Mutating a nanobody against the Prp3 C-terminal domain

The site on this target, a small nuclear ribonucleoprotein Prp3 C-terminal domain-containing protein from Protostomia, posed a mixed chemical problem. Acidic and basic side chains lay close together, among exposed backbone groups and a few hydrophobic patches. A binder had to cover those patches while replacing the water around any polar group it buried. Every structure and effect on binding described here was a model's estimate, presumably a reasonable one, and none was measured.

Target sequence: MGVHVAVYRVKDLFECASAKFKVEANASQLHMTGTVALHRGCCVVVVEGGPKQHAKYKRLMLHRIKWEEDMVKDADGSDVPNSCSLVWEGTVQQRAFGDMKFKVFAIEKQARAHFQSHRVEQYWDLAYSGAVLSQAD

Starting nanobody sequence: DVQLVESGGGLVQPGGSLRLSCAASESIIRRHSLAWYRQGPGEQRELVAVISRLGSADYADSVKGRFTISRDNAKNMVYLLMSNLRPEDTAVYYCNRSPYAPWGQGTQVTVSS

Folding the sequences together gives this model.
């Protein structure tokens, strides 16, 4: 059967140690695979696993973590509320990642290349297109 | 630029206790969750405890039940109470708002008979 995947866009995982801990610890506890790409203004969390694990992880990311209670810096240095949104979910044939690892990318093209090397650059593109529109505001 | 200062480390026997202190600026205390990390000899730095702005705490499995993180926002302090210490807890301990922010000098904890 297929592998369930969810892709989340998070505004900041650089300055939020409690949220970062929960993102990592819950993926490990649920035995989910994935990756976290940290880029200023657009962090992407990908998790892969079963449907029950995804329901629990979605509740974590969208409800239990109170992202908006933290003020973070946007790309121009202004204080804004943190945020998290689900940008895609679906079923795929094979996992793209192993155990969740956090990787920092100073340059957008390097973040995209990370996803491209796993043949899932569309995950980055979906998340980043929303982040660019938010910055234009 | 380092805006967090760790203190309270020392030499302690196995089974003993220590309380580490982290002095932070008001802006850091008011805006961030804070965490204690440690780095043992030849090891990578690891998170041991984290406390949210509102006081919710989480712990690495290796220290759960033995360590307690707390914060006193009025005094701009975060603490790590370490109990039932073991030789494997020997490390330099760091306080930080994230692993991507600048690190302080840390405070050495040595657990040895």
């Amino acid at each position: 059967m297929g592998v369930h995947v969810a892709v989340y866009r998070v505004k900041d995982l650089f300055e939020c140690a409690s949220a970062k801990f929960k993102v990592e610890a819950n993926a490990s506890q649920l035995h989910m695979t994935g990756t976290v790409a940290l880029h200023r203004g657009c962090c992407v969390v990908v998790v892969e696993g079963g449907p029950k694990q995804h329901a629990k992880y979605k509740r974590l990311m969208l409800h239990r973590i109170k992202w908006e209670e933290d003020m973070v810096k946007d790309a121009d240095g202004s204080d804004v509320p943190n945020s998290c949104s689900l940008v895609w979910e679906g079923t795929v044939q094979q996992r793209a990642f192993g155990d969740m690892k956090f990787k920092v990318f100073a340059i957008e093209k390097q973040a995209r290349a990370h996803f491209q090397s796993h043949r899932v650059e569309q995950y980055w593109d979906l998340a980043y297109s929303g982040a660019v529109l938010s910055q234009a505001d | 630029d380092v805006q967090l200062v760790e203190s309270g480390g020392g030499l302690v026997q196995p089974g003993g206790s220590l309380r580490l202190s982290c002095a932070a600026s008001e802006s850091i205390i008011r805006r961030h969750s804070l965490a204690w990390y440690r780095q043992g000899p030849g090891e990578q730095r690891e998170l041991v405890a984290v406390i949210s702005r509102l006081g919710s705490a989480d712990y690495a499995d290796s220290v759960k039940g033995r360590f307690t993180i707390s914060r006193d926002n009025a005094k701009n302090m975060v603490y790590l109470l370490m109990s039932n210490l073991r030789p494997e807890d020997t490390a330099v301990y760091y306080c930080n708002r994230s692993p991507y922010a600048p690190w302080g000098q840390g405070t050495q904890v040595t657990v040895s008979s």

Residues are numbered sequentially along each chain, without an antibody numbering scheme. A script chose the mutations, all in the nanobody, and applied each set to the best design so far.

Candidate 1. It was through p.Ser33Gln/p.Ser52Ala/p.Leu54Lys/p.Arg97Tyr that the binder was modified, and its predicted affinity fell sharply from that of the starting design. In CDR1, Ser33 had hydrogen-bonded to the backbone of the target's helical Ala17 and Ser18. In CDR3, Arg97 had formed a salt bridge with target Glu15, while CDR2's Leu54 had rested on target Glu69 and Ser52 had grazed Ser18. The candidate could not be placed reliably, so its new contacts were unknown. Crowding by glutamine and loss of the arginine's charge were both plausible causes.

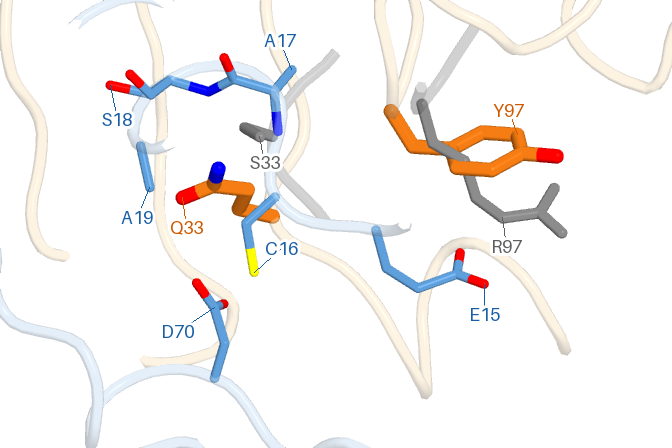
Binder p.Ser33Gln/p.Arg97Tyr near target Glu15, Ala17 and Ser18, with old side chains in gray, new ones in orange and target residues in blue. Here and below, any dashes link polar atoms that lie close in one sampled model; some don't hold up in repeat predictions, and the text doesn't count them.

Candidate 2. The status of p.Ser33Asp/p.Val50Tyr/p.Tyr59Phe/p.Arg97Tyr was a predicted affinity far below that of the starting design. Again no dependable pose emerged. The binder's Val50, in CDR2, had fitted against target Ala17, Ser18 and Phe21, where tyrosine may have been too large; Tyr59 had only brushed Phe21. This candidate also replaced Ser33 and Arg97, as the previous one had, so the blame could not be divided.

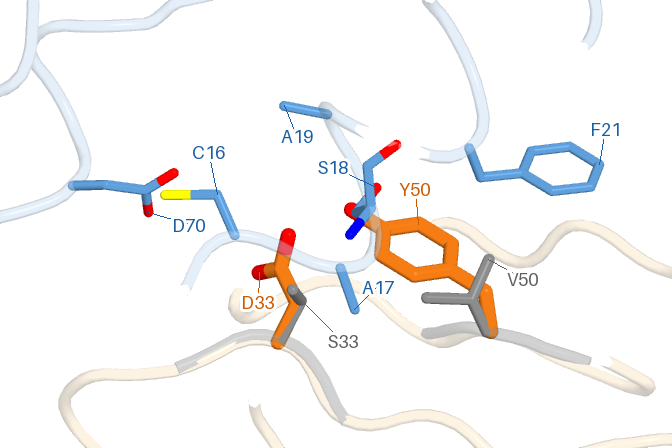
Binder p.Val50Tyr/p.Ser33Asp, laid onto the earlier design's pose, beside target Ala17, Ser18 and Phe21.

Candidate 3. Under p.Pro99Glu/p.Tyr100Asn, the computed affinity moved downward. In CDR3, Glu99 turned proline's packing against target Lys20 into a salt bridge. However, Tyr100 had lain against target Phe14, Lys20, Leu38 and Val104, and asparagine only skimmed Phe14 and Val104. The binder's His32 also lost its hydrogen bond to the Glu15 backbone. Uncovering a largely hydrophobic patch probably cost more than the new charge pair returned.

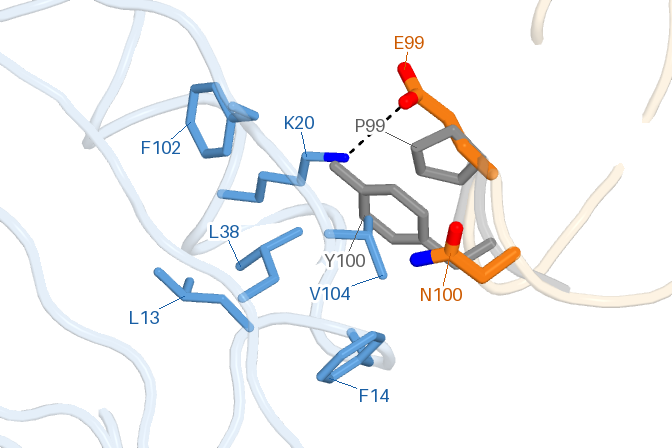
Binder p.Tyr100Asn/p.Pro99Glu with target Phe14, Lys20, Leu38 and Val104.

Candidate 4. The p.Ser52Gly/p.Arg53Tyr/p.Leu54Phe/p.Tyr59Pro variant showed poorer predicted binding. Among these CDR2 positions, Arg53 had hydrogen-bonded to the backbone of target Glu69, whereas Tyr53 found no lasting partner. Phe54 sat against Glu69 as leucine had, and positions 52 and 59 stayed marginal. In CDR1, Arg31 and Ser33 gained hydrogen bonds to target Met71 and Asp70, respectively, but His32 lost its bond to Glu15. These trades did not clearly explain the decline; glycine and proline may also have unsettled CDR2.

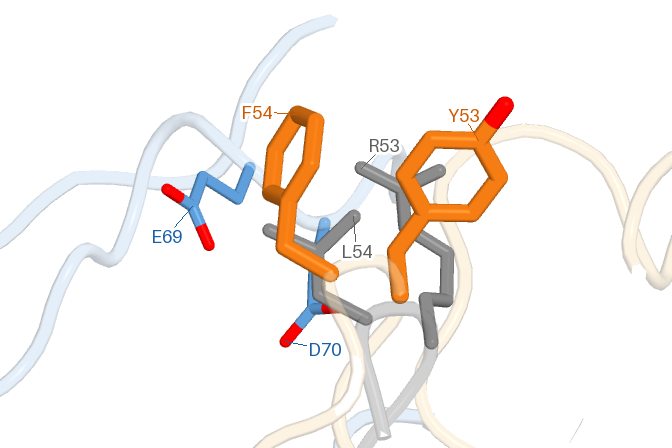
Binder p.Arg53Tyr/p.Leu54Phe next to target Glu69 and Asp70.

Candidate 5. I judged p.Asp58Asn/p.Arg97Lys/p.Pro99Tyr/p.Tyr100Phe a heavy loser for predicted binding. The model found no trustworthy arrangement of the complex. Most of the changes looked conservative, yet all fell on contact residues: Asp58 in CDR2 had leaned on target Phe21, and the CDR3 residues had engaged Glu15, Lys20 and the patch around Phe14. Keeping a positive charge at 97 and an aromatic ring at 100 was not enough in this combination, which also removed the backbone restraint of proline.

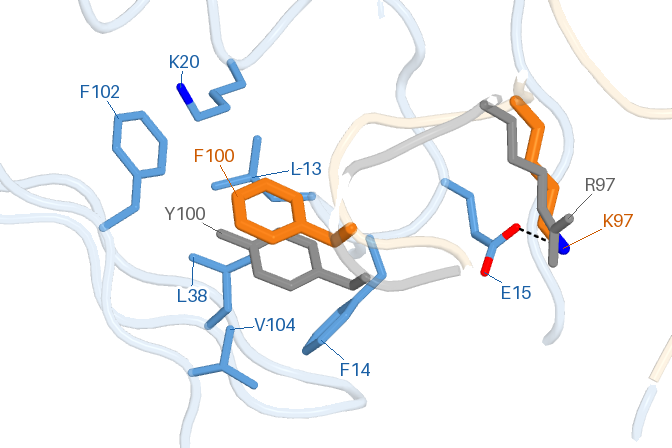
Binder p.Tyr100Phe/p.Arg97Lys among target Phe14, Glu15, Lys20, Leu38 and Val104.

Candidate 6. With p.Ser52Thr/p.Tyr100Leu as the modification, the binder's modelled affinity fell steeply. Its position on the target became uncertain. Since Ser52 had scarcely reached target Ser18, the loss of Tyr100 was the likelier cause, though threonine was not tested alone. Leucine is hydrophobic, but it lacks the reach and flat face with which tyrosine had spanned the patch from Phe14 to Val104.

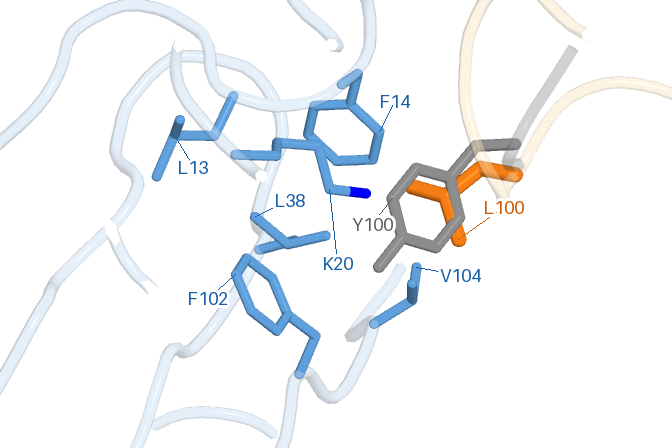
Binder p.Tyr100Leu facing target Phe14, Lys20, Leu38 and Val104.

Candidate 7. For p.Arg30Ser/p.Ser52Thr/p.Leu54Ser/p.Tyr100Ile, the status was a greatly diminished predicted affinity. No convincing pose was obtained. The binder's Arg30, in CDR1, had held no stable contact, but Leu54 had covered part of target Glu69, which serine would do less well. Isoleucine at 100 again suggested that hydrophobicity alone could not replace tyrosine, with the caveat that Thr52 accompanied both aliphatic replacements.

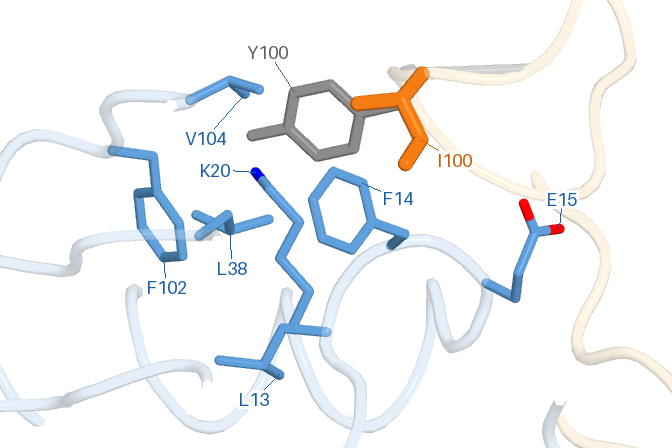
Binder p.Tyr100Ile, superposed on the earlier design's pose, near target Phe14, Lys20, Leu38 and Val104.

Candidate 8. Under p.His32Asn/p.Asp58Ser, the expected affinity moved far downward. The binder's His32 had lain against target Glu15 and hydrogen-bonded to its backbone, and Asp58 had contacted target Phe21. Both replacements were smaller and may have left gaps in separate parts of the interface, although the complex was too uncertain to show this. The starting design remained the best design so far.

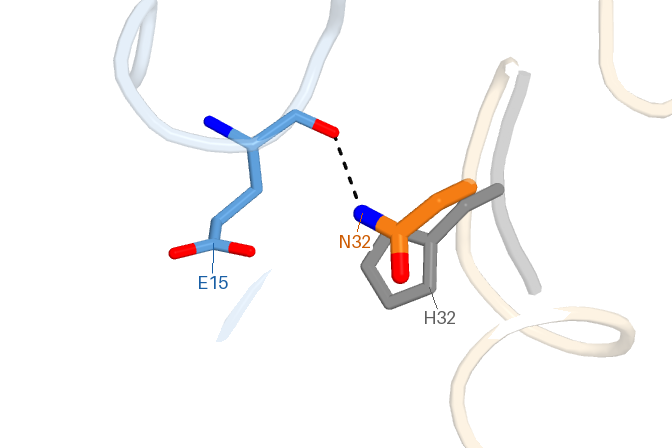
Binder p.His32Asn beside target Glu15.

Candidate 9. The p.His32Tyr/p.Ala101Ser variant showed better predicted binding. Tyr32 still lay against target Glu15 but lacked histidine's backbone hydrogen bond, and Ser101 in CDR3 just reached Glu15, where alanine had made no steady contact. The binder's Ser33 lost its bonds to the Ala17 and Ser18 backbone. The contacts therefore did not account for the gain, though a broader ring at 32 may have fitted better. Both mutations were carried forward in the new best design so far.

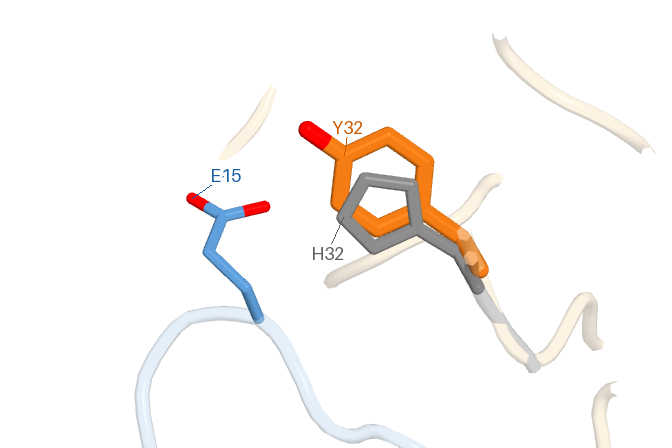
Binder p.His32Tyr alongside target Glu15.

Candidate 10. I rated p.Tyr32Thr/p.Val50His/p.Arg53His/p.Pro99Gln a loser by a wide margin in predicted binding, relative to candidate 9. It could not be docked with any certainty. Threonine removed the ring that had met target Glu15, and histidine put a larger, polar group where Val50 had nestled against Ala17, Ser18 and Phe21. Arg53, which had bonded to the Glu69 backbone, and Pro99, by now only grazing Lys20, were also replaced, so no single cause could be assigned.

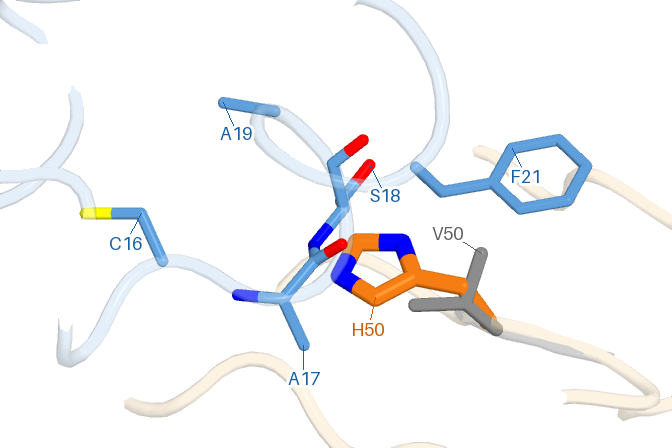
Binder p.Val50His, overlaid on the earlier design's pose, with target Ala17, Ser18 and Phe21.

Candidate 11. It was through p.Tyr32Arg/p.Tyr59Asp that the binder was next altered, and its computed affinity dropped a long way. Arg32 stayed against target Glu15 and added a hydrogen bond to the Met71 backbone. The binder's Arg31 also bonded to Met71, Ser33 recovered its bonds to Ala17 and Ser18, and Asp59 touched Phe21 as lightly as tyrosine had. Nothing in these contacts explained the drop. Position 32 may prefer a ring, or losing Tyr59 may have weakened the nanobody's own packing.

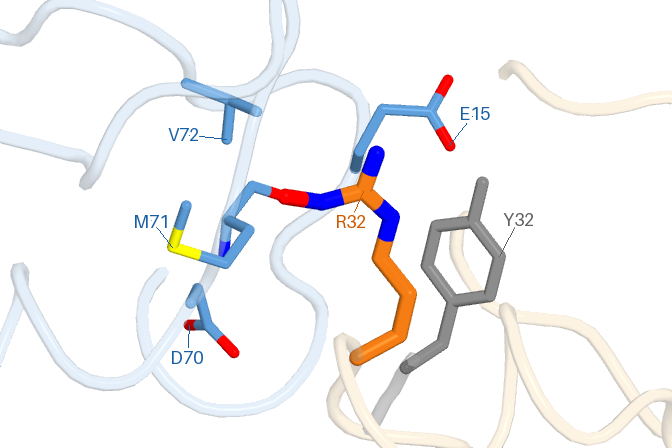
Binder p.Tyr32Arg with target Glu15, Asp70, Met71 and Val72.

Candidate 12. The status of p.Pro99Glu/p.Ser101Arg was a predicted affinity improved over candidate 9. Glu99 replaced a faint contact with target Lys20 by a salt bridge, while Arg101 was as marginal at Glu15 as serine had been. The binder's Tyr32 and Leu54 lost their packing on Glu15 and Glu69, respectively. The salt bridge was the likeliest benefit: it had also formed in candidate 3, but here Tyr100 was still present. This became the best design so far, with both mutations retained.

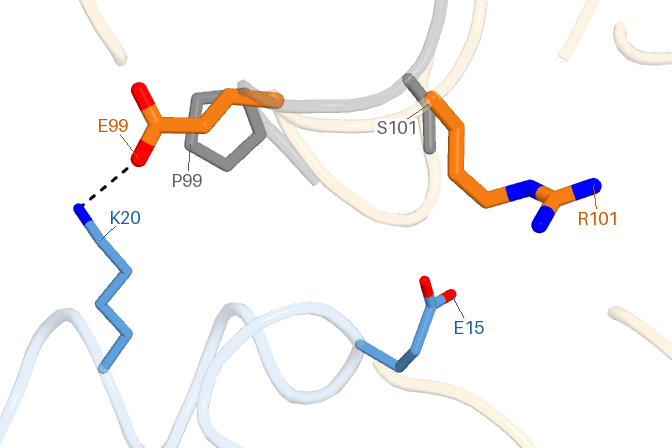
Binder p.Pro99Glu/p.Ser101Arg near target Lys20 and Glu15.

Candidate 13. Under p.Arg31Leu/p.Leu54Tyr/p.Ser98Leu/p.Tyr100Ser, the modelled affinity moved far below that of candidate 12. No reliable complex was produced. Leucine could reproduce neither Arg31's salt bridge with target Asp79 nor any side-chain hydrogen bond from Ser98 to the Phe14 backbone. Serine at 100 was presumably much too small for the hydrophobic patch. Leu54 had hardly touched Glu69, so its replacement was the least suspect.

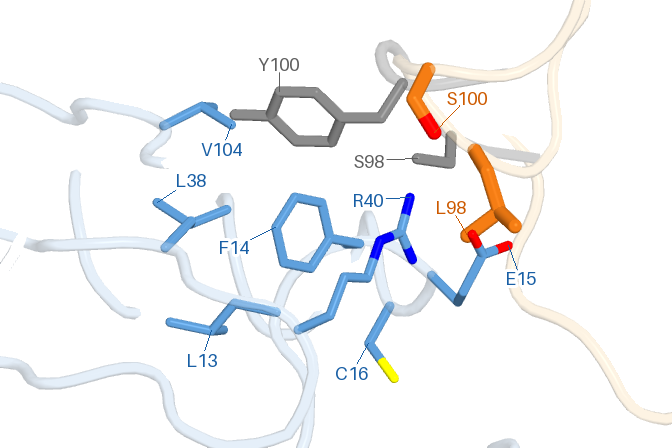
Binder p.Tyr100Ser/p.Ser98Leu, set onto the earlier design's pose, near target Phe14, Glu15, Leu38 and Val104.

Candidate 14. The p.Arg30Met/p.Arg53Tyr/p.Leu54Arg/p.Arg101Ser variant showed better predicted binding than candidate 12. Arg54 lay along target Glu69 and formed a salt bridge with it, despite the nearby positive charge of Lys66. Tyr53 exchanged arginine's bond to Glu69 for one from its own backbone to Asp70. The restored Ser101 hydrogen-bonded to Glu15, and Met30, like the arginine before it, had no steady partner. In CDR1, Arg31 gave up its salt bridge with target Asp79 for packing and a backbone hydrogen bond at Met71, while Ile28 settled on Asp79. Tyr53 had also appeared in the poorer candidate 4, so Arg54 and Ser101 offered more persuasive explanations, though neither was isolated. All the mutations passed into the best design so far.

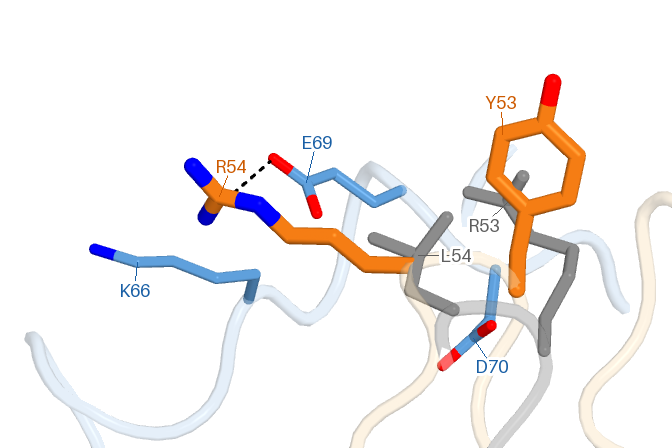
Binder p.Arg53Tyr/p.Leu54Arg beside target Lys66, Glu69 and Asp70.

Candidate 15. I counted p.Tyr100Asp/p.Ser101Arg a loser for predicted binding against candidate 14. Arg101 replaced serine's hydrogen bond to target Glu15 with packing and a salt bridge, but came near the like-charged Lys73. Asp100 kept only a slight touch on Phe14. The binder's Glu99 lost its bridge to Lys20 and Tyr32 its bond to the Val72 backbone, although Ser98 gained packing on Glu15 and Arg97 no longer sat close to Lys73. Because Arg101 had been tolerated in candidate 12, the loss of Tyr100 was the more probable cause.

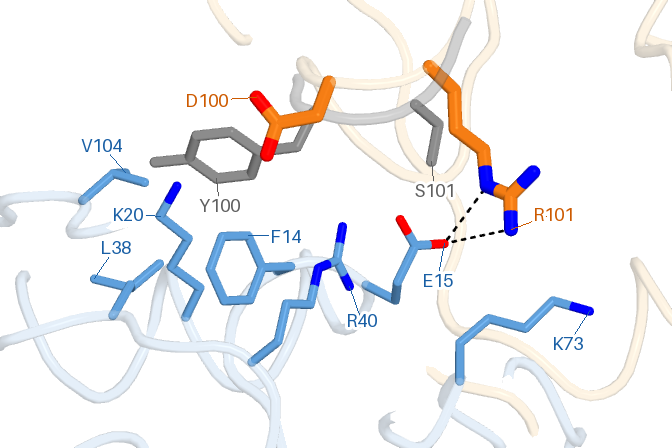
Binder p.Tyr100Asp/p.Ser101Arg among target Phe14, Glu15, Lys20, Leu38, Lys73 and Val104.

Candidate 14 was the best design overall. It differed from the start by p.Arg30Met/p.His32Tyr/p.Arg53Tyr/p.Leu54Arg/p.Pro99Glu/p.Ala101Ser, had a confidently modelled interface and was predicted to bind far better.

Final nanobody sequence: DVQLVESGGGLVQPGGSLRLSCAASESIIMRYSLAWYRQGPGEQRELVAVISYRGSADYADSVKGRFTISRDNAKNMVYLLMSNLRPEDTAVYYCNRSEYSPWGQGTQVTVSS

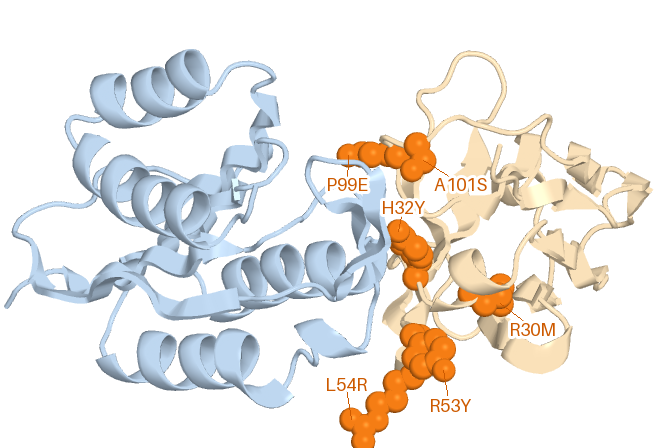
The whole final complex, with the target in pale blue, the binder in pale orange and side chains that differ from the start as orange spheres.

The predictions favored a binder that covered the hydrophobic patches and paired the charges around them, although no mutation was tested alone. The clearest preference was for tyrosine at binder position 100, over target Phe14, Lys20, Leu38 and Val104; every candidate that replaced it declined. Tyrosine was also favored at 32, where it finally lay against target Glu15, Met71, Val72 and Asp79 and hydrogen-bonded to Asp79 and the Val72 backbone. Target Phe21 was covered by the binder's compact Val50, framework Leu47 and Asp58.

For the target's charges, the predictions favored binder Arg97 opposite Glu15, Glu99 opposite Lys20, Arg54 opposite Glu69 and Asp58 opposite Lys22. Small hydroxyl side chains suited the close approaches: binder Ser33 at the Ala17 and Ser18 backbone, Ser98 at the Phe14 backbone and Ser101 at Glu15. They argued against losing the ring at 32, replacing Tyr100 or Arg97, enlarging residues 33 or 50, and adding a salt bridge at the expense of hydrophobic cover.